Antibody Fv mutations against a GtrA family protein

The target was a GtrA family protein from Synechococcus sp. CBW1107: MPWFGFGEIRRFLLGGSLNTIIGSASIAVLQMISNNLLVSNVGGYIIGSISGYAIHSTYTFKTPRSKSTAKNYALIIGISYFVNLGALYSAYAMTGKALLSQAIAMGAYITVSFLLQARFAFPVNLRKSPKP

The starting Fv, with heavy (HC) and light (LC) chains each numbered sequentially: VH: EVQLQESGPSLVKPSQTLSLTCSVTGDSITSGDWSWIRKFPGNKLEYMGYIDDEGDTAYHPSLKSRISITRDTSKNQHYLQLSSVTTEDTATYYCANLKKGYWGEGTLVTVSA VL: DIVLTQSPATLSVTPGDSVSLSCRASQSVRDFFHWYQQKSHESPRLLIKYTDQLESGIPSRFSGSGSGTDFTLSINSVETEDFGMYFCQQHLYFPITFGGGTKLEIK

Here is the predicted structure of the unmutated complex.
């Protein structure tokens, strides 16, 4: 059963890129205002999570929002973060190459985050034009 | 201010095609999804299918071989056709926009020999 | 298809009573769950969307609660205009399905 097509993949990558820019800009602005590394990092992460939820619900998957979609999105982002960490440490242990390990971890994060979002946060039936 | 009105024959013979029109005033049929729902005797509601803002349709699997939902955007109308009807298709038929909460008044269609 | 089982089928009350109507889904529909009212010779009217969000123009005596598979519509101090049929509806899974209804009638 297909949960997604090429359109969702393309919009996920484009929307994810935009969200990275928003998150990075937010960190920079909060650092300038607060002059506090913890405030800027935590604040940027929170803003990036909220904007990511908005982008993926309206642009990437085109689904309505509910309390359950927000909860599932937050859980998926947390799970995807730990997948990133696990992939990073495993790849570094196997290769010893920091840059390659970061690329593998990023790929794992993106893949797991997309699949979990497509399955559990923004399922096919809720989308504006669902694929059968 | 938005009004939906179903129209069409109230009596249809078995094996014929049931054809209904939903006329929408106060909103454009290209601004959302428009559905057909029927209520059987005994108050059982069945969702039949929809046509979206781009003209794409989805139908209840049990009706997929017999149902067609179409539209004419110049008349701001959408249409239901249900072929090969039987007495079990006797129901009150509603057009609706479920997202916005609009329902038509409903029209009783009786399938009888 | 997701089966929605409403209970009770009929509820006889006196105006001023407070009542609860139940709807149970055959599997989780998360919070994609809605309540409708249909009075005699009228079309259905949306009361509660997404489990607990009161639709604009609906009196505050109506409220919704629940999650997953078990949902409740509550009417605080029933008024004479509230008598009629009440339907639950899920929209997480296609096809969209409705409950069998609860008739609220005067005692």
């Amino acid at each position: 059963m297909p949960w997604f097509g090429f359109g969702e993949i393309r919009r996920f990558l484009l929307g994810g890129s935009l969200n990275t820019i928003i998150g990075s800009a937010s960190i920079a602005v909060l650092q300038m205002i607060s002059n506090n590394l913890l405030v800027s990092n935590v604040g940027g992460y929170i803003i990036g999570s909220i904007s990511g939820y908005a982008i993926h619900s309206t642009y990437t998957f085109k689904t309505p929002r509910s309390k359950s979609t927000a909860k599932n999105y937050a859980l998926i982002i947390g799970i995807s973060y730990f997948v990133n960490l696990g992939a990073l440490y495993s790849a570094y242990a196997m290769t010893g190459k920091a840059l390659l390990s970061q690329a593998i971890a990023m790929g794992a994060y993106i893949t797991v985050s997309f699949l979990l979002q497509a399955r559990f946060a923004f399922p096919v039936n809720l989308r504006k034009s669902p694929k059968p | 201010e938005v009004q939906l009105q179903e129209s069409g024959p109230s009596l249809v013979k078995p094996s014929q095609t049931l054809s209904l029109t939903c006329s929408v005033t106060g909103d454009s049929i290209t601004s959302g999804d428009w559905s057909w729902i029927r209520k059987f005797p005994g108050n059982k509601l069945e969702y039949m299918g929809y046509i979206d803002d781009e003209g794409d349709t989805a139908y209840h699997p049990s009706l997929k071989s017999r149902i067609s939902i179409t539209r004419d955007t110049s008349k701001n109308q959408h249409y239901l056709q249900l072929s090969s009807v039987t007495t079990e298709d006797t129901a009150t038929y509603y057009c609706a926009n479920l997202k916005k909460g609009y329902w038509g008044e409903g029209t009783l269609v009786t399938v009888s020999a | 298809d997701i089966v929605l089982t409403q209970s009770p089928a009929t509820l006889s009350v006196t105006p001023g009573d407070s009542v609860s109507l139940s709807c149970r889904a055959s599997q989780s529909v998360r919070d994609f769950f809605h309540w409708y009212q249909q009075k005699s010779h009228e079309s259905p009217r949306l009361l509660i969307k997404y489990t607990d969000q009161l639709e604009s123009g609906i009196p505050s005596r109506f409220s919704g609660s629940g999650s997953g598979t078990d949902f409740t519509l509550s009417i605080n101090s029933v008024e004479t205009e509230d008598f009629g049929m009440y339907f639950c509806q899920q929209h997480l899974y296609f096809p969209i399905t409705f409950g069998g209804g609860t008739k609220l009638e005067i005692k």

All structures and binding outcomes here are computed predictions, with no experimental measurements behind them.

Variant 1. LC F94Y versus the starting design: predicted to be about equivalent. Phe94 grazed target Asn125, while tyrosine grazed target Ser129. The pose shifted, adding contacts along target Lys128, Pro130 and Lys131 but breaking the salt bridge from HC Asp53 to Lys128. These changes may have cancelled out, and the mutation was not kept.

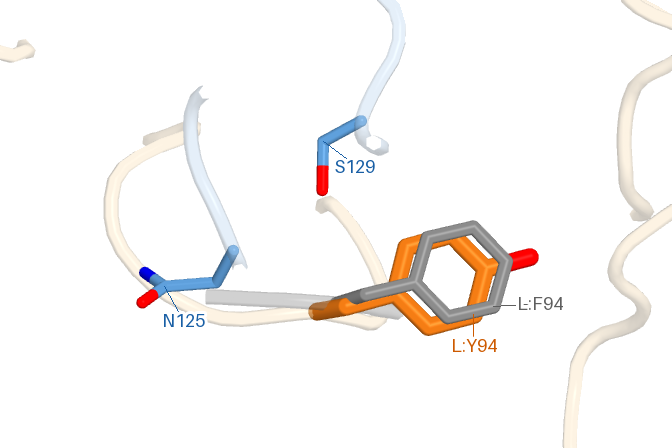
LC F94Y near target Asn125 and Ser129, with the old side chain gray, the new one orange and target residues blue. The close-ups each come from a single predicted structure, whose polar contacts are dashed; some don't hold up in repeat predictions, and the text doesn't count them.

Variant 2. The predicted outcome of LC F32R for target engagement was a large loss. Phe32 had packed against target Ser66, Thr69 and Leu126, whereas arginine gave no reliable pose. A flexible, charged chain probably could not replace a flat ring lying against the leucine.

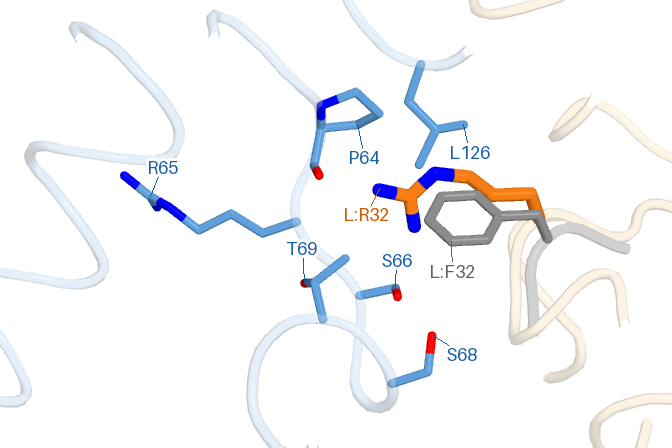
LC F32R overlaid on the earlier pose, near target Ser66, Thr69 and Leu126.

Variant 3. The expected effect of LC R30Q on affinity was detrimental. Arg30 had hydrogen-bonded to target Ser68 and the backbone of target Phe120. Glutamine kept only the packing against Ser68, and the pose shifted much as in variant 1. Arginine's reach seemed useful for bridging these two stretches of the target.

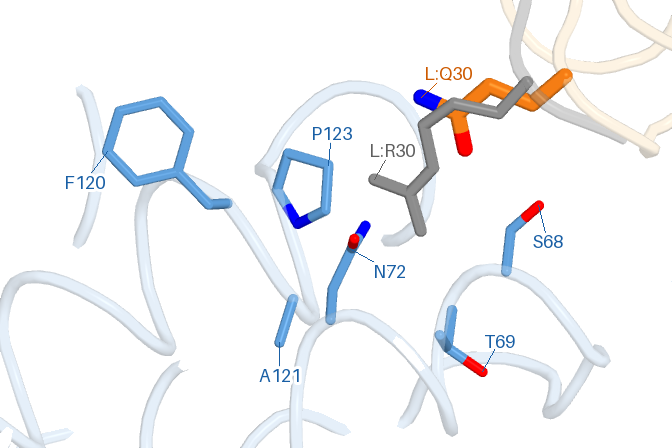
LC R30Q with target Ser68, Thr69 and Phe120.

Variant 4. LC Y50D was predicted to bind far more weakly than the starting design. Tyr50 had rested against target Ser66, and with aspartate the complex could not be placed confidently. The likely costs were lost ring surface and an extra charge near LC Asp31 and Asp52.

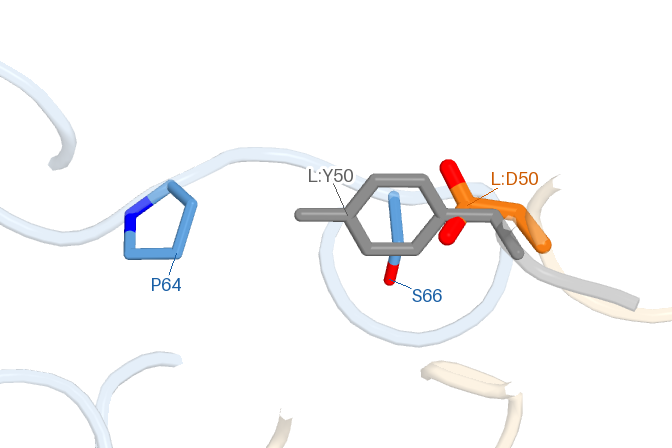
LC Y50D beside target Pro64 and Ser66.

Variant 5. For LC D31Q, the modelled outcome was a large loss of binding. Asp31 had hydrogen-bonded to target Ser66 and Ser68 and to the backbone of target Lys67 and Ser68. Glutamine left the pose uncertain. A short carboxylate suits the exposed backbone NH groups where a helix begins, which may explain why a longer, neutral amide did not substitute.

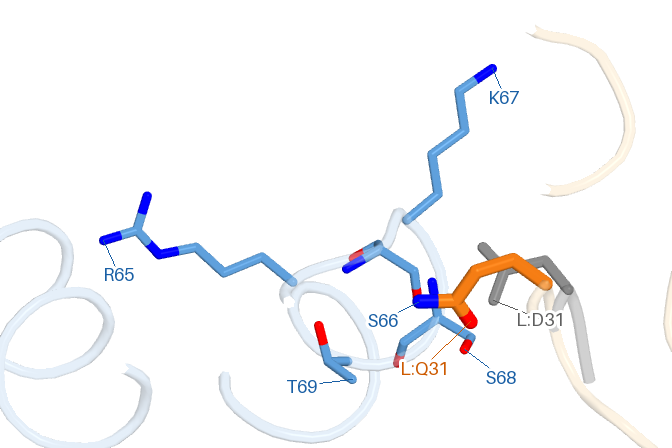
LC D31Q overlaid on the earlier pose, with target Ser66, Lys67 and Ser68.

Variant 6. LC F94L had essentially no expected effect on affinity. Both residues only brushed target Asn125, so this side chain apparently contributed little in this pose. The starting Fv remained the best design so far.

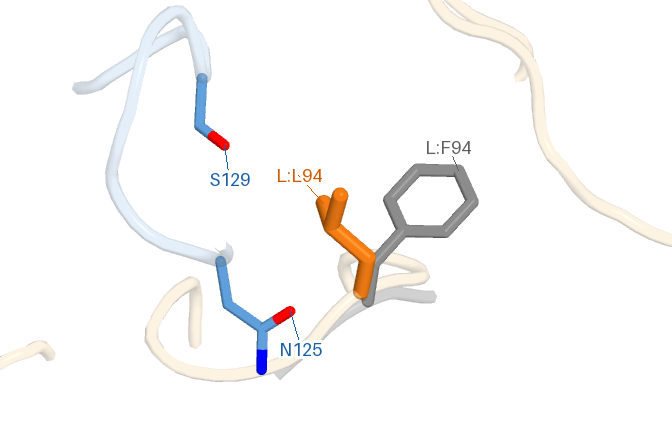
LC F94L near target Asn125 and Ser129.

Variant 7. LC F32Y with LC H91M, versus the best design so far: predicted to be far weaker. Phe32 had packed against target Ser66, Thr69 and Leu126, and His91 had just reached the same leucine. No dependable pose emerged. Crowding around that leucine was possible, but neither mutation could be blamed individually.

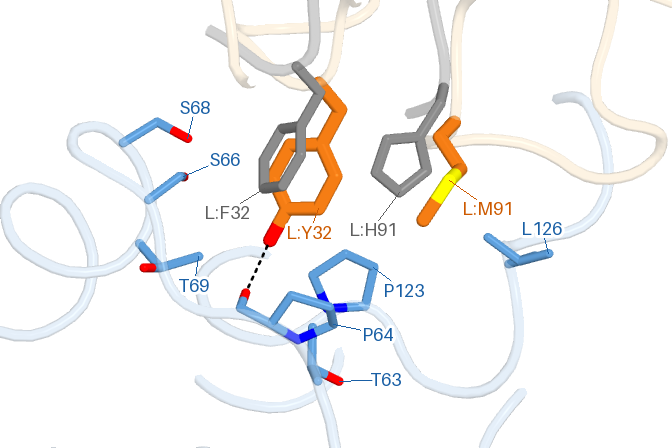
LC F32Y and LC H91M with target Ser66, Thr69 and Leu126.

Variant 8. The computed outcome of HC K99A with LC H91G was improved engagement, and both were carried forward. Lys99 had made no lasting contact, but alanine packed against target Lys131 and Pro132, with a backbone hydrogen bond to Lys131. Removing a positive charge near that lysine may have helped. LC Gly91 only skimmed target Leu126 and Ser129.

The pose also moved: HC Tyr47 met target Pro130, HC Tyr50 hydrogen-bonded to the target Lys128 backbone, LC Tyr93 met target Asn125, and HC Asp53 lost its salt bridge. Variant 1 had shifted similarly without benefit, so the extra packing may have mattered, though the credit belonged to the pair.

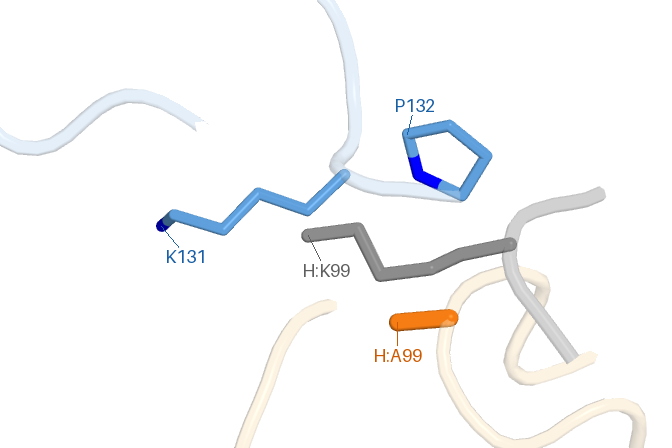
HC K99A beside target Lys131 and Pro132.

Variant 9. The expected effect of HC D33T with LC D31N on affinity was strongly detrimental. HC Asp33 had only marginal contact with target Pro130 and Lys131, while LC Asp31 held the hydrogen bonds around target Ser68. The pose became unreliable. Losing the LC carboxylate would fit variant 5, although the HC mutation could also have contributed.

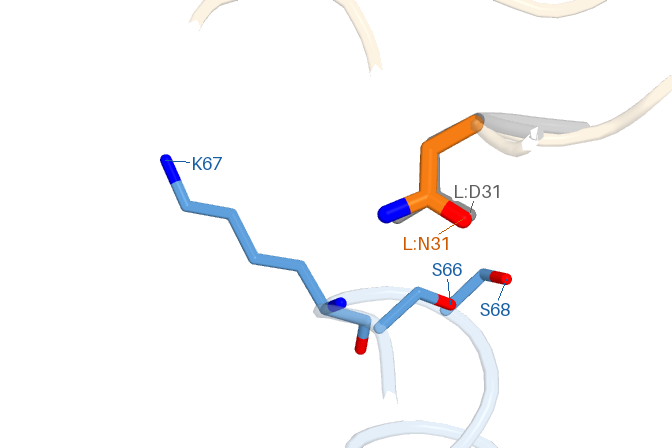
LC D31N overlaid on the earlier pose, with target Ser66, Lys67 and Ser68.

Variant 10. HC Y50F with LC D52Q was modelled as far weaker than the best design so far. Phenylalanine lacked the hydroxyl for Tyr50's hydrogen bond to the target Lys128 backbone, and glutamine lacked the charge for Asp52's salt bridge to target Lys67. Either loss, or both, could explain why no convincing pose remained.

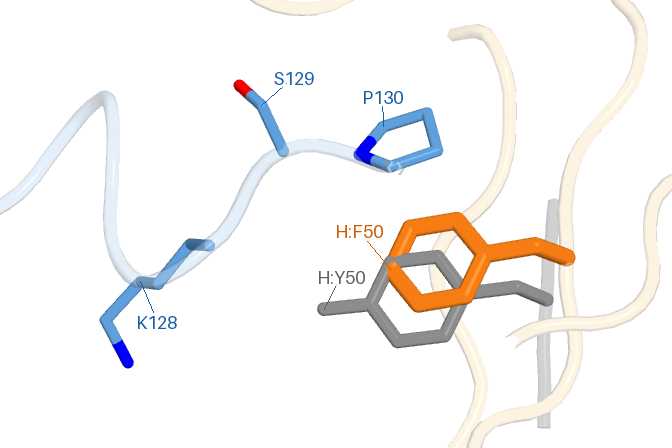
HC Y50F with target Lys128, Ser129 and Pro130.

Variant 11. For HC L98E with LC F32Y, the predicted outcome was a loss of binding. Leu98 had brushed target Lys131 and Pro132, while glutamate packed against target Pro130. LC Tyr32 hydrogen-bonded to the target at Ser66, Thr69 and the Pro64 backbone, but stopped packing against Thr69, which gained a hydrogen bond from LC Arg30. These added contacts did not explain the loss, though burying polar groups may have cost more than the bonds repaid.

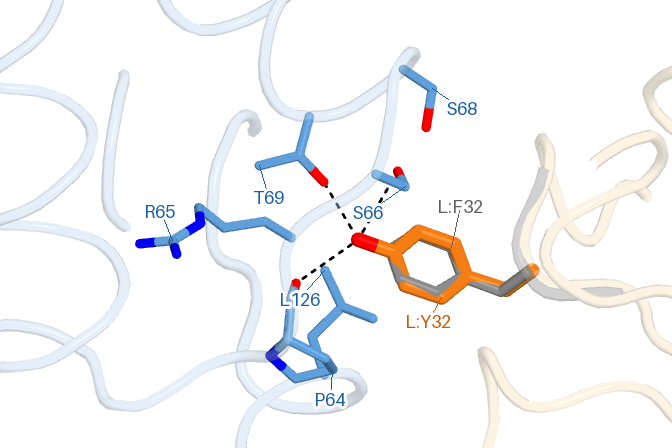
LC F32Y among target Pro64, Ser66, Thr69 and Leu126.

Variant 12. The computed effect of LC F32S with LC Y93Q on affinity was severely detrimental. Serine removed the ring that lay against target Ser66, Thr69 and Leu126, and glutamine removed the one against target Asn125. The Fv had no well-defined placement, plausibly because so much packing surface was gone.

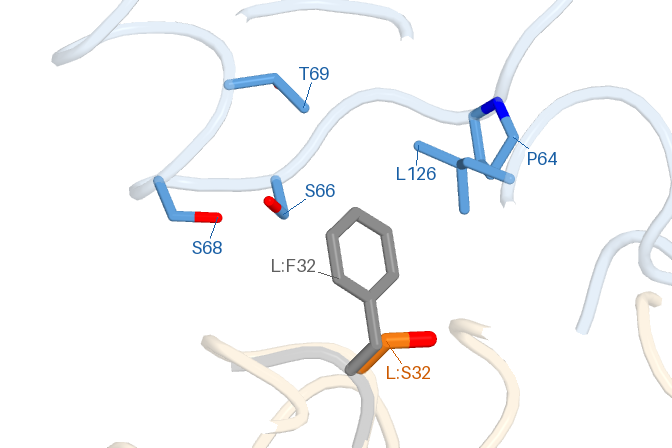
LC F32S overlaid on the earlier pose, near target Ser66, Thr69 and Leu126.

Variant 13. LC F94L with LC I96V, versus the best design so far: predicted to be weaker. By now Phe94 packed along target Lys128, Ser129 and Pro130, with a backbone hydrogen bond to Ser129. Leucine lost that bond and the proline contact, and LC Tyr93 left target Asn125. LC Val96, like isoleucine, still reached the proline. F94L, neutral in variant 6, may have become costly in the shifted pose, but I96V could not be excluded.

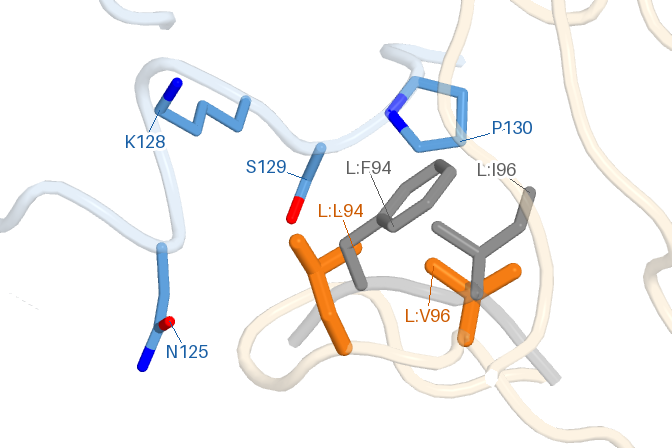
LC F94L and LC I96V with target Asn125, Lys128, Ser129 and Pro130.

Variant 14. The modelled outcome of LC L92F for engagement was an improvement, and it was kept. Leucine had packed only against target Leu126. Phenylalanine also covered target Pro123 and Asn125, and its backbone hydrogen-bonded to Asn125. As this mutation came alone, the gain could be assigned to it, probably through the ring's broader surface.

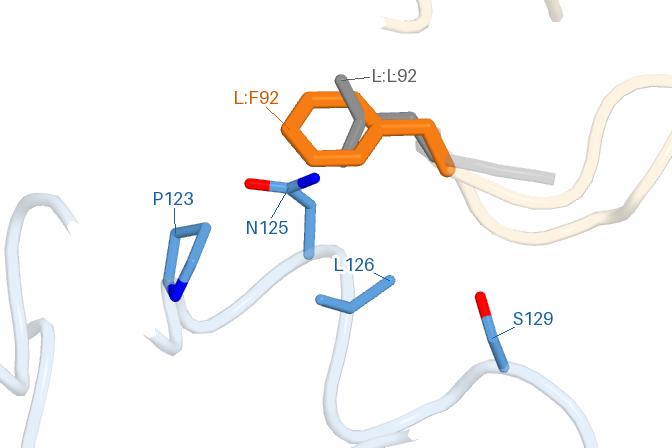
LC L92F with target Pro123, Asn125 and Leu126.

Variant 15. HC S35K with LC F32W was expected to be highly detrimental to affinity. Ser35 had lightly touched target Pro130, while Phe32 sat among target Pro64, Ser66, Thr69 and Leu126. No trustworthy pose was found. Either larger side chain might have overfilled its space, and lysine also brought positive charge toward the target's lysine-rich tail.

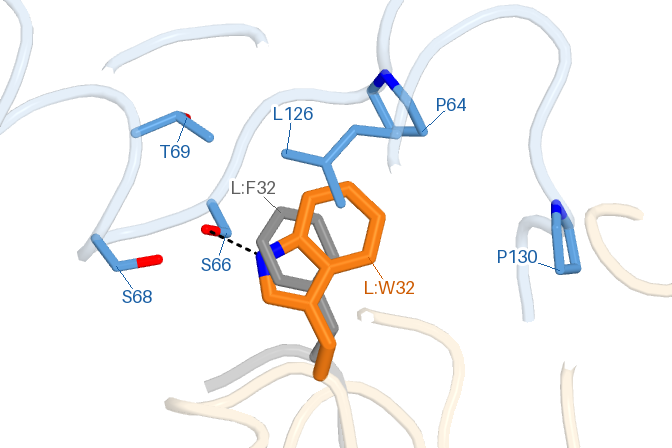
LC F32W among target Pro64, Ser66, Thr69 and Leu126.

Variant 16. HC G32N with LC F92I was predicted to bind more weakly than the best design so far. Asparagine lost Gly32's faint contacts with target Lys131 and Pro132. Isoleucine reached only target Leu126, as the original leucine had. That fitted a preference for a ring at LC position 92, without isolating it.

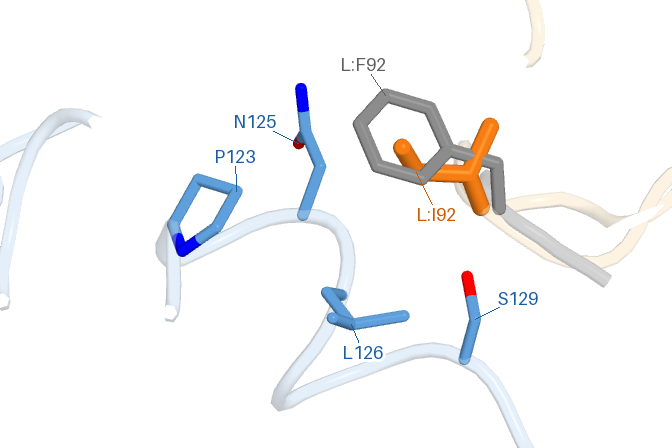
LC F92I with target Pro123, Asn125 and Leu126.

Variant 17. For HC S35G with HC K100R, the predicted outcome was improved binding, and both were kept. Glycine gave up a slight contact with target Pro130, while arginine lay against target Pro132, where Lys100 had made no stable contact. HC Asp33 gained a salt bridge to target Lys131, and HC Ala99 regained packing against it. Extra room and arginine's flat guanidinium may both have helped seat the tail.

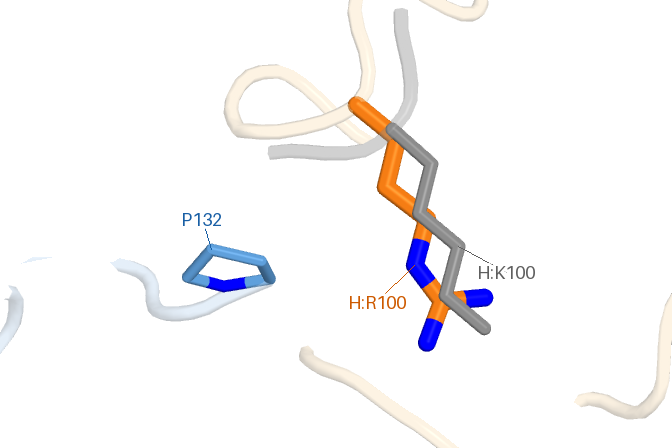
HC K100R beside target Pro132.

The best design overall was variant 17, carrying HC S35G, K99A and K100R with LC H91G and L92F. It had a confidently modelled interface and was predicted to bind far better than the start.

Its sequence: VH: EVQLQESGPSLVKPSQTLSLTCSVTGDSITSGDWGWIRKFPGNKLEYMGYIDDEGDTAYHPSLKSRISITRDTSKNQHYLQLSSVTTEDTATYYCANLARGYWGEGTLVTVSA VL: DIVLTQSPATLSVTPGDSVSLSCRASQSVRDFFHWYQQKSHESPRLLIKYTDQLESGIPSRFSGSGSGTDFTLSINSVETEDFGMYFCQQGFYFPITFGGGTKLEIK

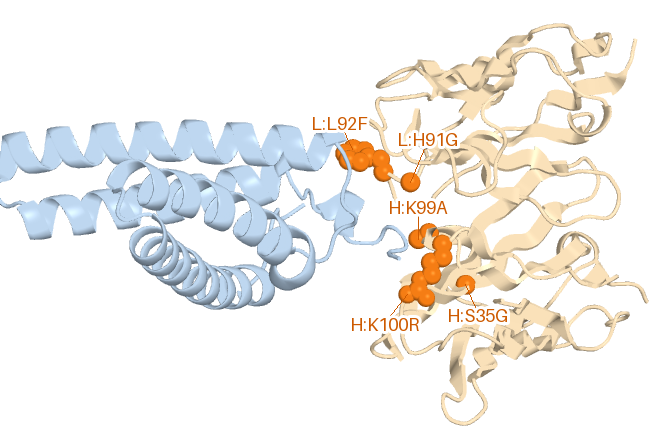
The final complex, with the target pale blue, the binder pale orange and side chains differing from the start as orange spheres.

The predictions favored a binder that held two parts of this target. Around target Pro64 to Thr69, they favored the original LC residues: a short carboxylate at Asp31, a long hydrogen-bond donor at Arg30, a plain phenyl ring at Phe32 and ring packing from Tyr50. LC Asp52 supplied an acid for target Lys67, though it was tested only in a pair.

Along target Pro123 to Pro132, the clearest preference was for LC Phe92. Paired mutations also supported keeping LC Phe94 and HC Tyr50, with small residues at LC 91, HC 35 and HC 99 and arginine at HC 100. In that setting, HC Asp33 paired with target Lys131.

The predictions argued against neutralizing the interface aspartates, trading contacting rings for polar or charged side chains, or assuming that extra hydrogen bonds would help. Every variant that replaced LC Phe32 fared worse.